Substitutions in a nanobody designed against a DUF3572 domain-containing protein

The target is a DUF3572 domain-containing protein from Hyphomicrobiales, possibly a single domain of it.

Target sequence: MIANQEEAEELAIEALGFIAQDNELTGRFLALTGLAGDDIRQAVATPGFQAGVLEFLLSHEPTLLAFCSAALKDPQQVAQAFALLPGGKHIER

Starting nanobody, numbered sequentially along the chain: EVQLQASGGGFVQPGGSLRLSCAASGYLFEFISMGWFRQAPGKEREFVSAILGGGSSSTYYADSVKGRFTISRDNSKNTVYLQMNSLRAEDTATYYCAPAKSNPRLSREANYAYWGQGTQVTVSS

This is the structural model for those sequences.
Amino acid sequence: MIANQEEAEELAIEALGFIAQDNELTGRFLALTGLAGDDIRQAVATPGFQAGVLEFLLSHEPTLLAFCSAALKDPQQVAQAFALLPGGKHIER
Amino acid sequence: EVQLQASGGGFVQPGGSLRLSCAASGYLFEFISMGWFRQAPGKEREFVSAILGGGSSSTYYADSVKGRFTISRDNSKNTVYLQMNSLRAEDTATYYCAPAKSNPRLSREANYAYWGQGTQVTVSS
């Protein structure tokens, strides 16, 4: 269960790790965000960037489901986390 | 996939020490959680230790190695280390490093994305 912004931030950081361990996902994430690694390292603690990580997952169902399986979450929990972050919004699932 | 290179194995007497290294080529390595597993001949691969990525320094150890082994990481070198002290014959195994898919169930093989070649550690008198 994702109950507050702090838990949502933790999930976003875990999601970034999931993306990072897969070179294809990393490449897609970098291409979509336009960020270099140094930019990501500076931005990683910002809630806007964190919302962007979760949005990346929510925008591609196969990737979202793979993350959820690995992280022991369901897609609604990811959407709830996104909604709790500044820059996020409610997504009906 | 992130490329992995485990090294540092060798022969050592009981009570001795070795440091294993796991060099990775991942672009965002610092956000990847990493684990060490080992497999002795005739046994299943078992969890040894894990370290979280993403700015956390949280570390995890199997009971059999706690207090003797220390896992660490150097994100500037894209490397995870396993310092093994007070080695025993029972520590003889091939040691493998692997990237975790996520943070739950770090002691389970299924939570790891893929495995590189291991490095042999032999402890004998």
């Amino acid at each position: 269960m994702i109950a507050n912004q702090e838990e949502a931030e933790e999930l976003a950081i875990e999601a970034l790790g999931f993306i990072a361990q897969d070179n294809e996902l990393t490449g897609r994430f970098l291409a979509l965000t336009g960020l270099a690694g140094d930019d990501i390292r500076q931005a990683v603690a910002t809630p806007g960037f964190q919302a962007g990580v979760l949005e990346f997952l929510l925008s591609h169902e196969p990737t979202l489901l793979a993350f959820c399986s690995a992280a022991l979450k369901d897609p609604q929990q990811v959407a709830q986390a996104f909604a709790l972050l500044p820059g996020g919004k409610h997504i009906e699932r | 996939e992130v490329q992995l290179q485990a090294s540092g194995g060798g022969f050592v007497q009981p009570g001795g020490s070795l440091r294993l290294s796991c060099a990775a080529s991942g672009y965002l390595f610092e956000f990847i959680s990493m684990g060490w597993f080992r497999q002795a001949p005739g046994k299943e691969r078992e969890f040894v230790s894990a370290i979280l990525g993403g700015g956390s320094s949280s570390t995890y150890y199997a009971d059999s190695v706690k207090g003797r082994f220390t896992i660490s990481r150097d994100n500037s070198k894209n490397t995870v280390y396993l310092q093994m002290n007070s080695l025993r014959a029972e520590d003889t195994a091939t040691y493998y490093c692997a990237p975790a898919k996520s943070n739950p169930r770090l002691s389970r093989e299924a939570n790891y994305a893929y495995w590189g070649q291991g490095t042999q550690v032999t402890v004998s008198s």

All structures here are predicted, and every statement about binding rests on computation rather than measurement.

Trial 1 changes two CDR3 residues of the nanobody, serine 102 to arginine and asparagine 103 to lysine. Ser102 sits against the target's Glu14, Ala70 and Ala71, while Asn103 touches Glu14 and hydrogen bonds to it through its own backbone. The variant is predicted to bind far more weakly, and the starting design remains the current lead. No reliable complex emerges. Long cationic side chains may not fit here despite the nearby glutamate, though neither substitution can be blamed individually.

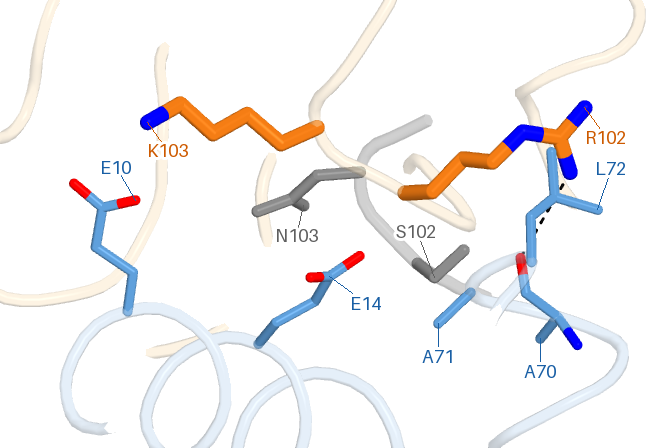
Serine 102 to arginine and asparagine 103 to lysine near target Glu14, Ala70 and Ala71, with old side chains gray, new ones orange and target residues blue. The close-ups each come from a single predicted structure, whose polar contacts are dashed; the discussion ignores those that don't recur across predictions.

Trial 2 takes alanine 113 to tyrosine in CDR3, where the alanine only grazes the target's Gln21. Predicted affinity is lower, so the substitution is dropped. The tyrosine does lie against Gln21, but the contacts offer no clear explanation for the loss.

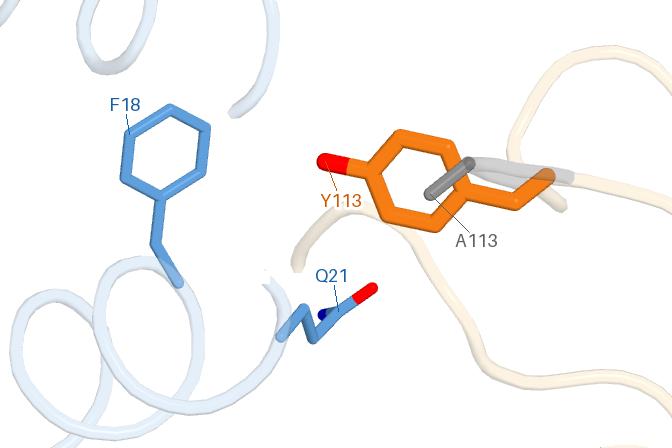
Alanine 113 to tyrosine, with target Phe18 and Gln21.

In trial 3, the substitution is serine 102 to alanine, at the spot bordered by the target's Glu14, Ala70 and Ala71. This design is predicted to bind better and becomes the current lead. Alanine keeps the same neighbors, and a methyl group probably suits the two target alanines better than a hydroxyl that is costly to strip of water. The nanobody's Glu1 also no longer lies near the like-charged target Asp22, which may contribute.

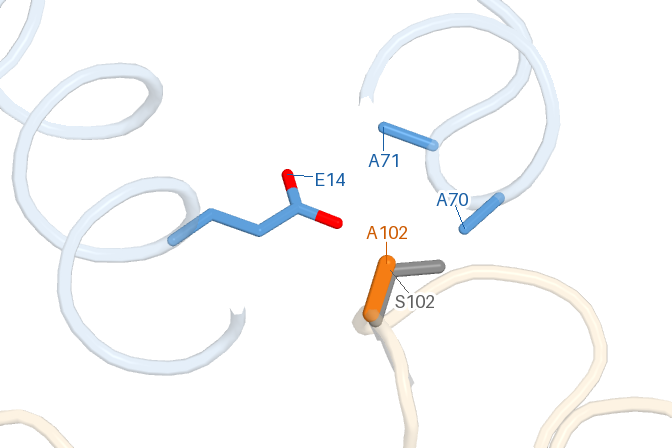
Serine 102 to alanine, with target Glu14, Ala70 and Ala71.

Trial 4 converts tyrosine 27 to leucine in CDR1, removing a ring that rests on the target's Leu30 and Gly37. It scores about level with the current lead and is not kept. Leucine makes only glancing contact with those residues, suggesting that close packing here is not essential.

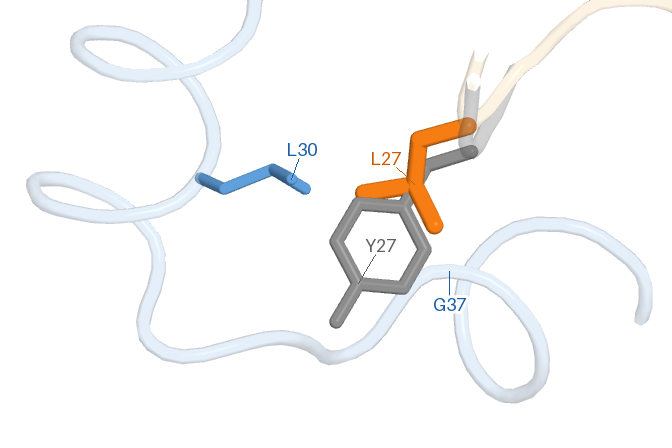
Tyrosine 27 to leucine, with target Leu30 and Gly37.

Trial 5 changes the adjacent glycine 26 to lysine, at a position with no stable contact with the target. The substitution is expected to enhance affinity and is carried forward. Lys26 lies along the target's Gln21 and hydrogen bonds to both its backbone and Asn23. In the nanobody, Tyr27 picks up contact with target Thr26, while Glu1 loses its backbone bond to target Asn23 and Leu28 its contact with target Ala20. The likely benefit is a long, flexible hydrogen bond donor reaching polar groups that glycine cannot.

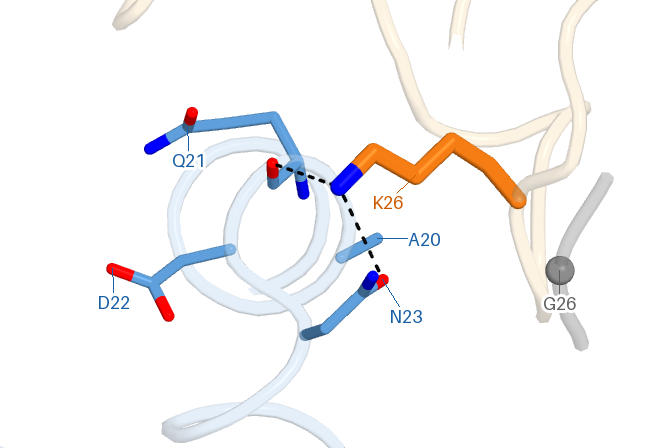
Glycine 26 to lysine, with target Ala20, Gln21, Asp22 and Asn23.

Trial 6 substitutes isoleucine 32 to arginine in CDR1, where the isoleucine presses against the target's Ala20 and Gln21. Predicted affinity falls sharply, and the current lead stands. The variant has no dependable docked arrangement. A compact hydrophobic side chain suits this helix face, whereas arginine would probably crowd it and bury a charge.

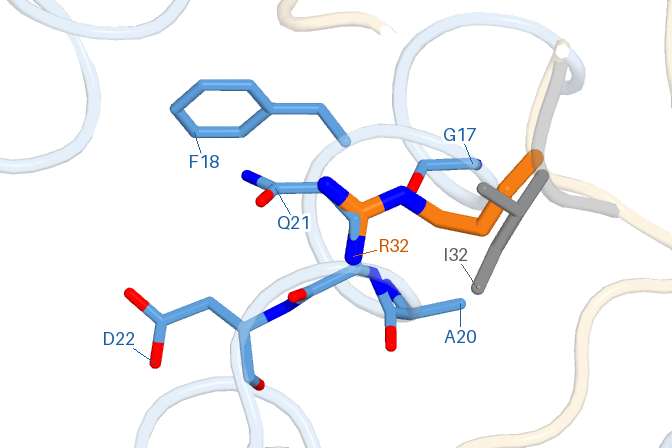
Isoleucine 32 to arginine, laid onto the earlier design's pose, with target Gly17, Ala20 and Gln21.

Trial 7 changes proline 104 to lysine, replacing a CDR3 residue that contacts the target's Ala71 and Leu72. Predicted binding is essentially unchanged, and proline stays. Lysine preserves both contacts and adds a salt bridge to target Glu14. An ion pair can gain little once both partners give up water, which may be the case here.

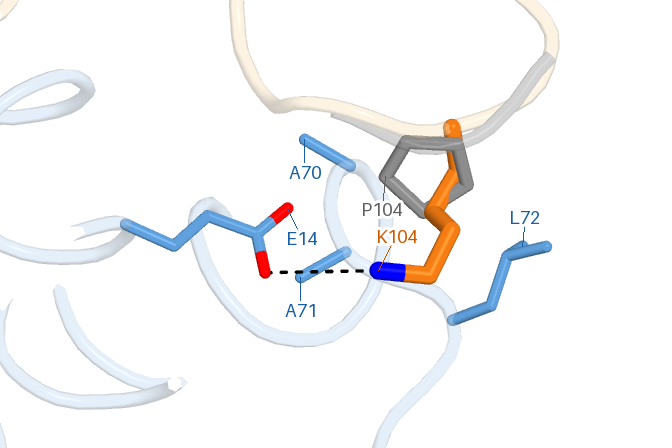
Proline 104 to lysine, with target Glu14, Ala71 and Leu72.

Trial 8 takes tyrosine 114 to serine at the end of CDR3, where the ring just brushes the target's Gln21. The variant scores much like the current lead and is set aside. Serine makes no lasting contact, and the nanobody's Lys26 no longer lies against Gln21, although it keeps its hydrogen bonds. Both lost contacts appear to be minor.

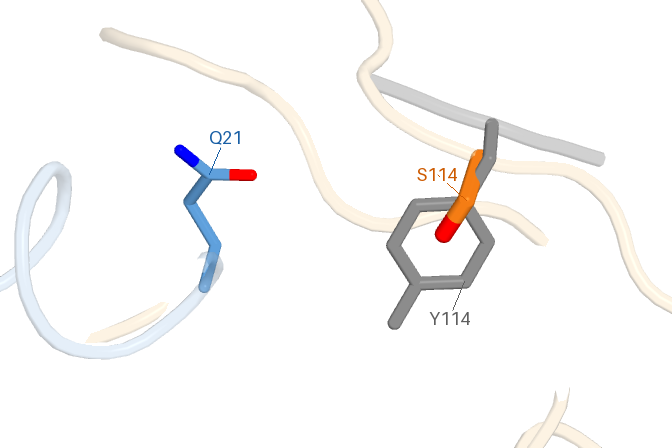
Tyrosine 114 to serine, with target Gln21.

In trial 9, the substitution is phenylalanine 31 to methionine, affecting a CDR1 ring seated on the target's Leu16 and Val44. The design is predicted to bind much worse and is discarded. Methionine keeps Leu16 but trades Val44 for the target's Ala20, Phe29 and Ile40. Elsewhere in the nanobody, Lys26 loses its hold on target Gln21 and Asn103 its backbone bond to target Glu14, while Ala100 gains a backbone bond to Gln21 and Pro104 touches Glu14. These changes across both loops suggest that the rigid ring sets the binder's position in a way that a flexible chain cannot.

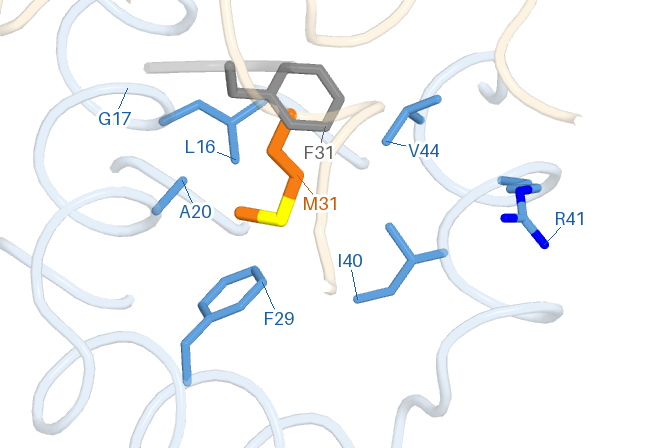
Phenylalanine 31 to methionine, with target Leu16, Ala20, Phe29, Ile40 and Val44.

Trial 10 changes glutamate 109 to proline, at a CDR3 position that does not consistently touch the target. Predicted affinity holds steady, and the substitution is not adopted. Proline also stays clear of the target, and the loop seems to tolerate both the stiffer backbone and the lost charge.

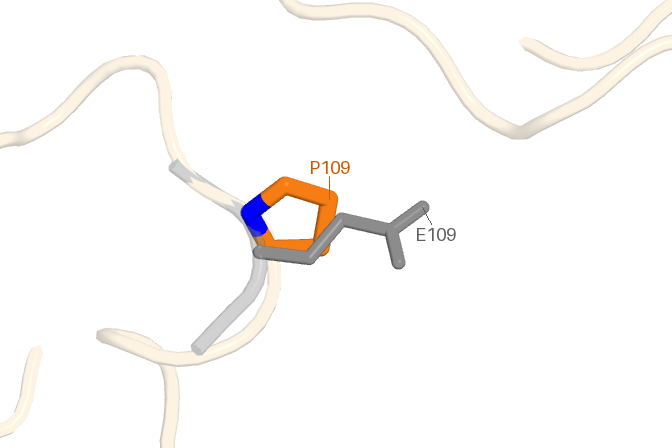
Glutamate 109 to proline, with no target residue close enough to be drawn.

Trial 11 converts proline 99 to serine at the base of CDR3, where contact with the target's Gln21 is marginal. The variant is predicted to bind about as well as the current lead, which is retained. Serine touches Gln21 just as lightly, so the proline ring appears to contribute little.

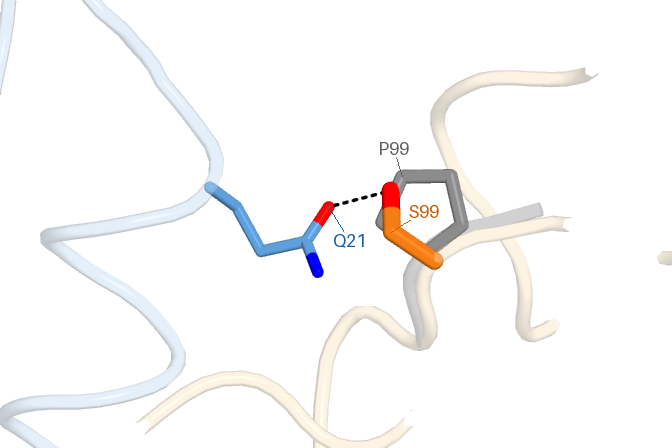
Proline 99 to serine, with target Gln21.

Trial 12 combines serine 58 to threonine in CDR2 with asparagine 111 to glutamine in CDR3. Neither original residue has a persistent contact with the target. The pair is predicted to bind more tightly, and both substitutions enter the current lead. Thr58 remains off the interface, whereas Gln111, longer by one methylene, hydrogen bonds to the backbone of target Ala70. That added reach is a plausible cause, but the two substitutions are not tested separately.

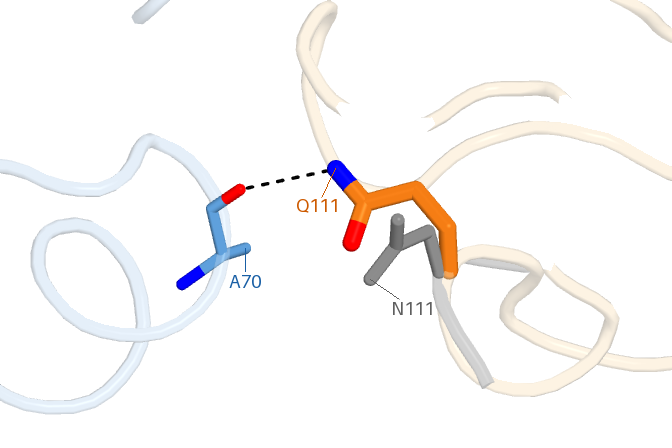
Asparagine 111 to glutamine, with target Ala70.

Trial 13 changes lysine 101 to leucine, at a CDR3 position resting on the target's Ala70. Predicted affinity is neither clearly higher nor lower, so lysine remains. Leucine keeps Ala70 and also meets target Phe18. The lysine's aliphatic stem may already supply most of the useful packing.

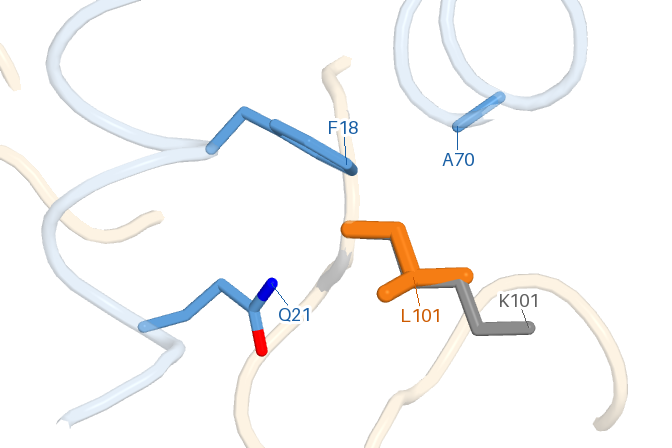
Lysine 101 to leucine, with target Phe18, Gln21 and Ala70.

Trial 14 takes glutamine 111 to phenylalanine, replacing the amide that bonds to the backbone of target Ala70. The variant scores on a par with the current lead and is not carried forward. The ring lies against target Leu72 instead. Hydrophobic contact may compensate for the missing hydrogen bond, or that bond may matter little.

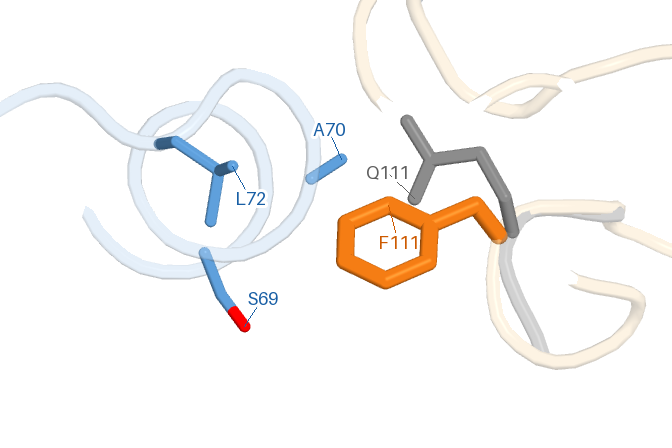
Glutamine 111 to phenylalanine, with target Ser69, Ala70 and Leu72.

Trial 15 substitutes proline 104 to glutamine, again beside the target's Ala71 and Leu72. No real change in affinity is predicted, and the current lead is kept. Glutamine maintains both contacts, as lysine does, so this position seems to accept quite different side chains.

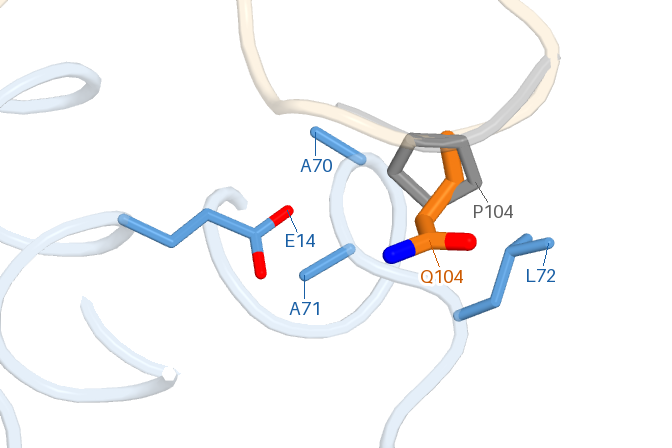
Proline 104 to glutamine, with target Glu14, Ala71 and Leu72.

Trial 16 pairs glutamate 30 to tryptophan in CDR1 with alanine 102 to leucine in CDR3. Glu30 lies against the target's Arg41 and forms a salt bridge with it, while Ala102 nestles among target Glu14, Ala70 and Ala71. The combination is expected to reduce affinity greatly and is rejected. No trustworthy binding geometry is found. Losing the salt bridge, adding tryptophan's bulk or overfilling the space at 102 could each be responsible, with crowding at 102 also fitting trial 1.

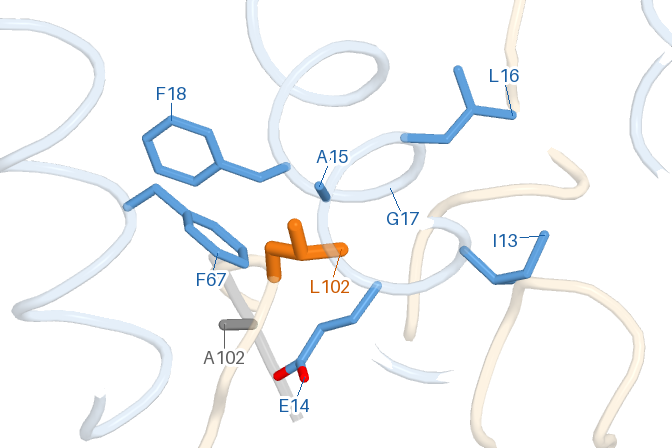
Alanine 102 to leucine, laid onto the earlier design's pose, with target Ile13, Glu14, Gly17, Phe18 and Phe67.

Trial 17 changes alanine 102 to glycine and arginine 105 to glycine. The alanine contacts the target's Glu14, Ala70 and Ala71, and the arginine leans on target Leu72. Predicted binding stays about the same, leaving the current lead in place. Gly102 only skims Glu14 and Ala70, and Gly105 has no lasting contact. Arg105 therefore looks dispensable, and position 102 may depend more on being small and free of a polar group than on the methyl's packing.

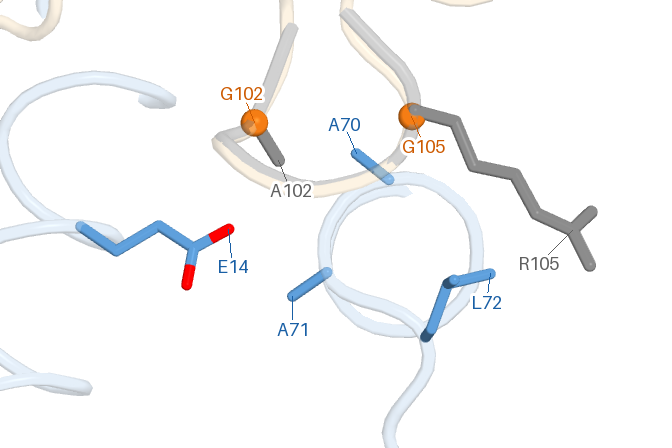
Alanine 102 to glycine and arginine 105 to glycine, with target Glu14, Ala70, Ala71 and Leu72.

The best design overall is the one from trial 12, which carries glycine 26 to lysine, serine 58 to threonine, serine 102 to alanine and asparagine 111 to glutamine. It is predicted to bind far more tightly than the starting nanobody, and its interface is modelled with confidence.

Final sequence: EVQLQASGGGFVQPGGSLRLSCAASKYLFEFISMGWFRQAPGKEREFVSAILGGGSSTTYYADSVKGRFTISRDNSKNTVYLQMNSLRAEDTATYYCAPAKANPRLSREAQYAYWGQGTQVTVSS

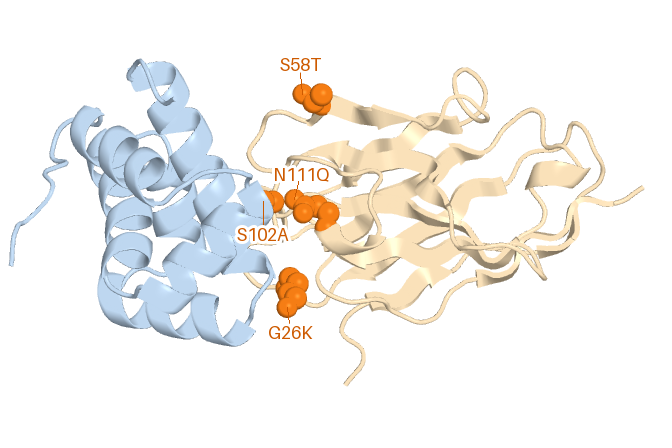
The whole final complex, with the target pale blue, the nanobody pale orange and side chains that differ from the start as orange spheres.

Against this target, the predictions favor a hydrophobic CDR1 core, with the ring of Phe31 on the target's Leu16 and Val44 and the compact Ile32 on its Ala20 and Gln21. At the edge of that core, they favor a long hydrogen bond donor, Lys26, reaching the target's Gln21 and Asn23. The nanobody's Leu28 on target Ala20 and Ile40, and its Glu30 paired with target Arg41, complete this surface, although neither is tested alone.

In CDR3, the predictions favor a very small residue at 102, with alanine scoring above serine, beside the backbone bond from Asn103 to target Glu14. Glutamine and phenylalanine serve equally at 111, reaching the target's Ala70 or Leu72. Nanobody positions 27, 99, 101, 104, 105, 109 and 114 tolerate the replacements tried, and the extra contacts made at 101 and 104 bring no predicted gain. The changes to avoid are methionine at 31, arginine at 32, tyrosine at 113 and, on the evidence of paired substitutions only, bulky side chains at 102.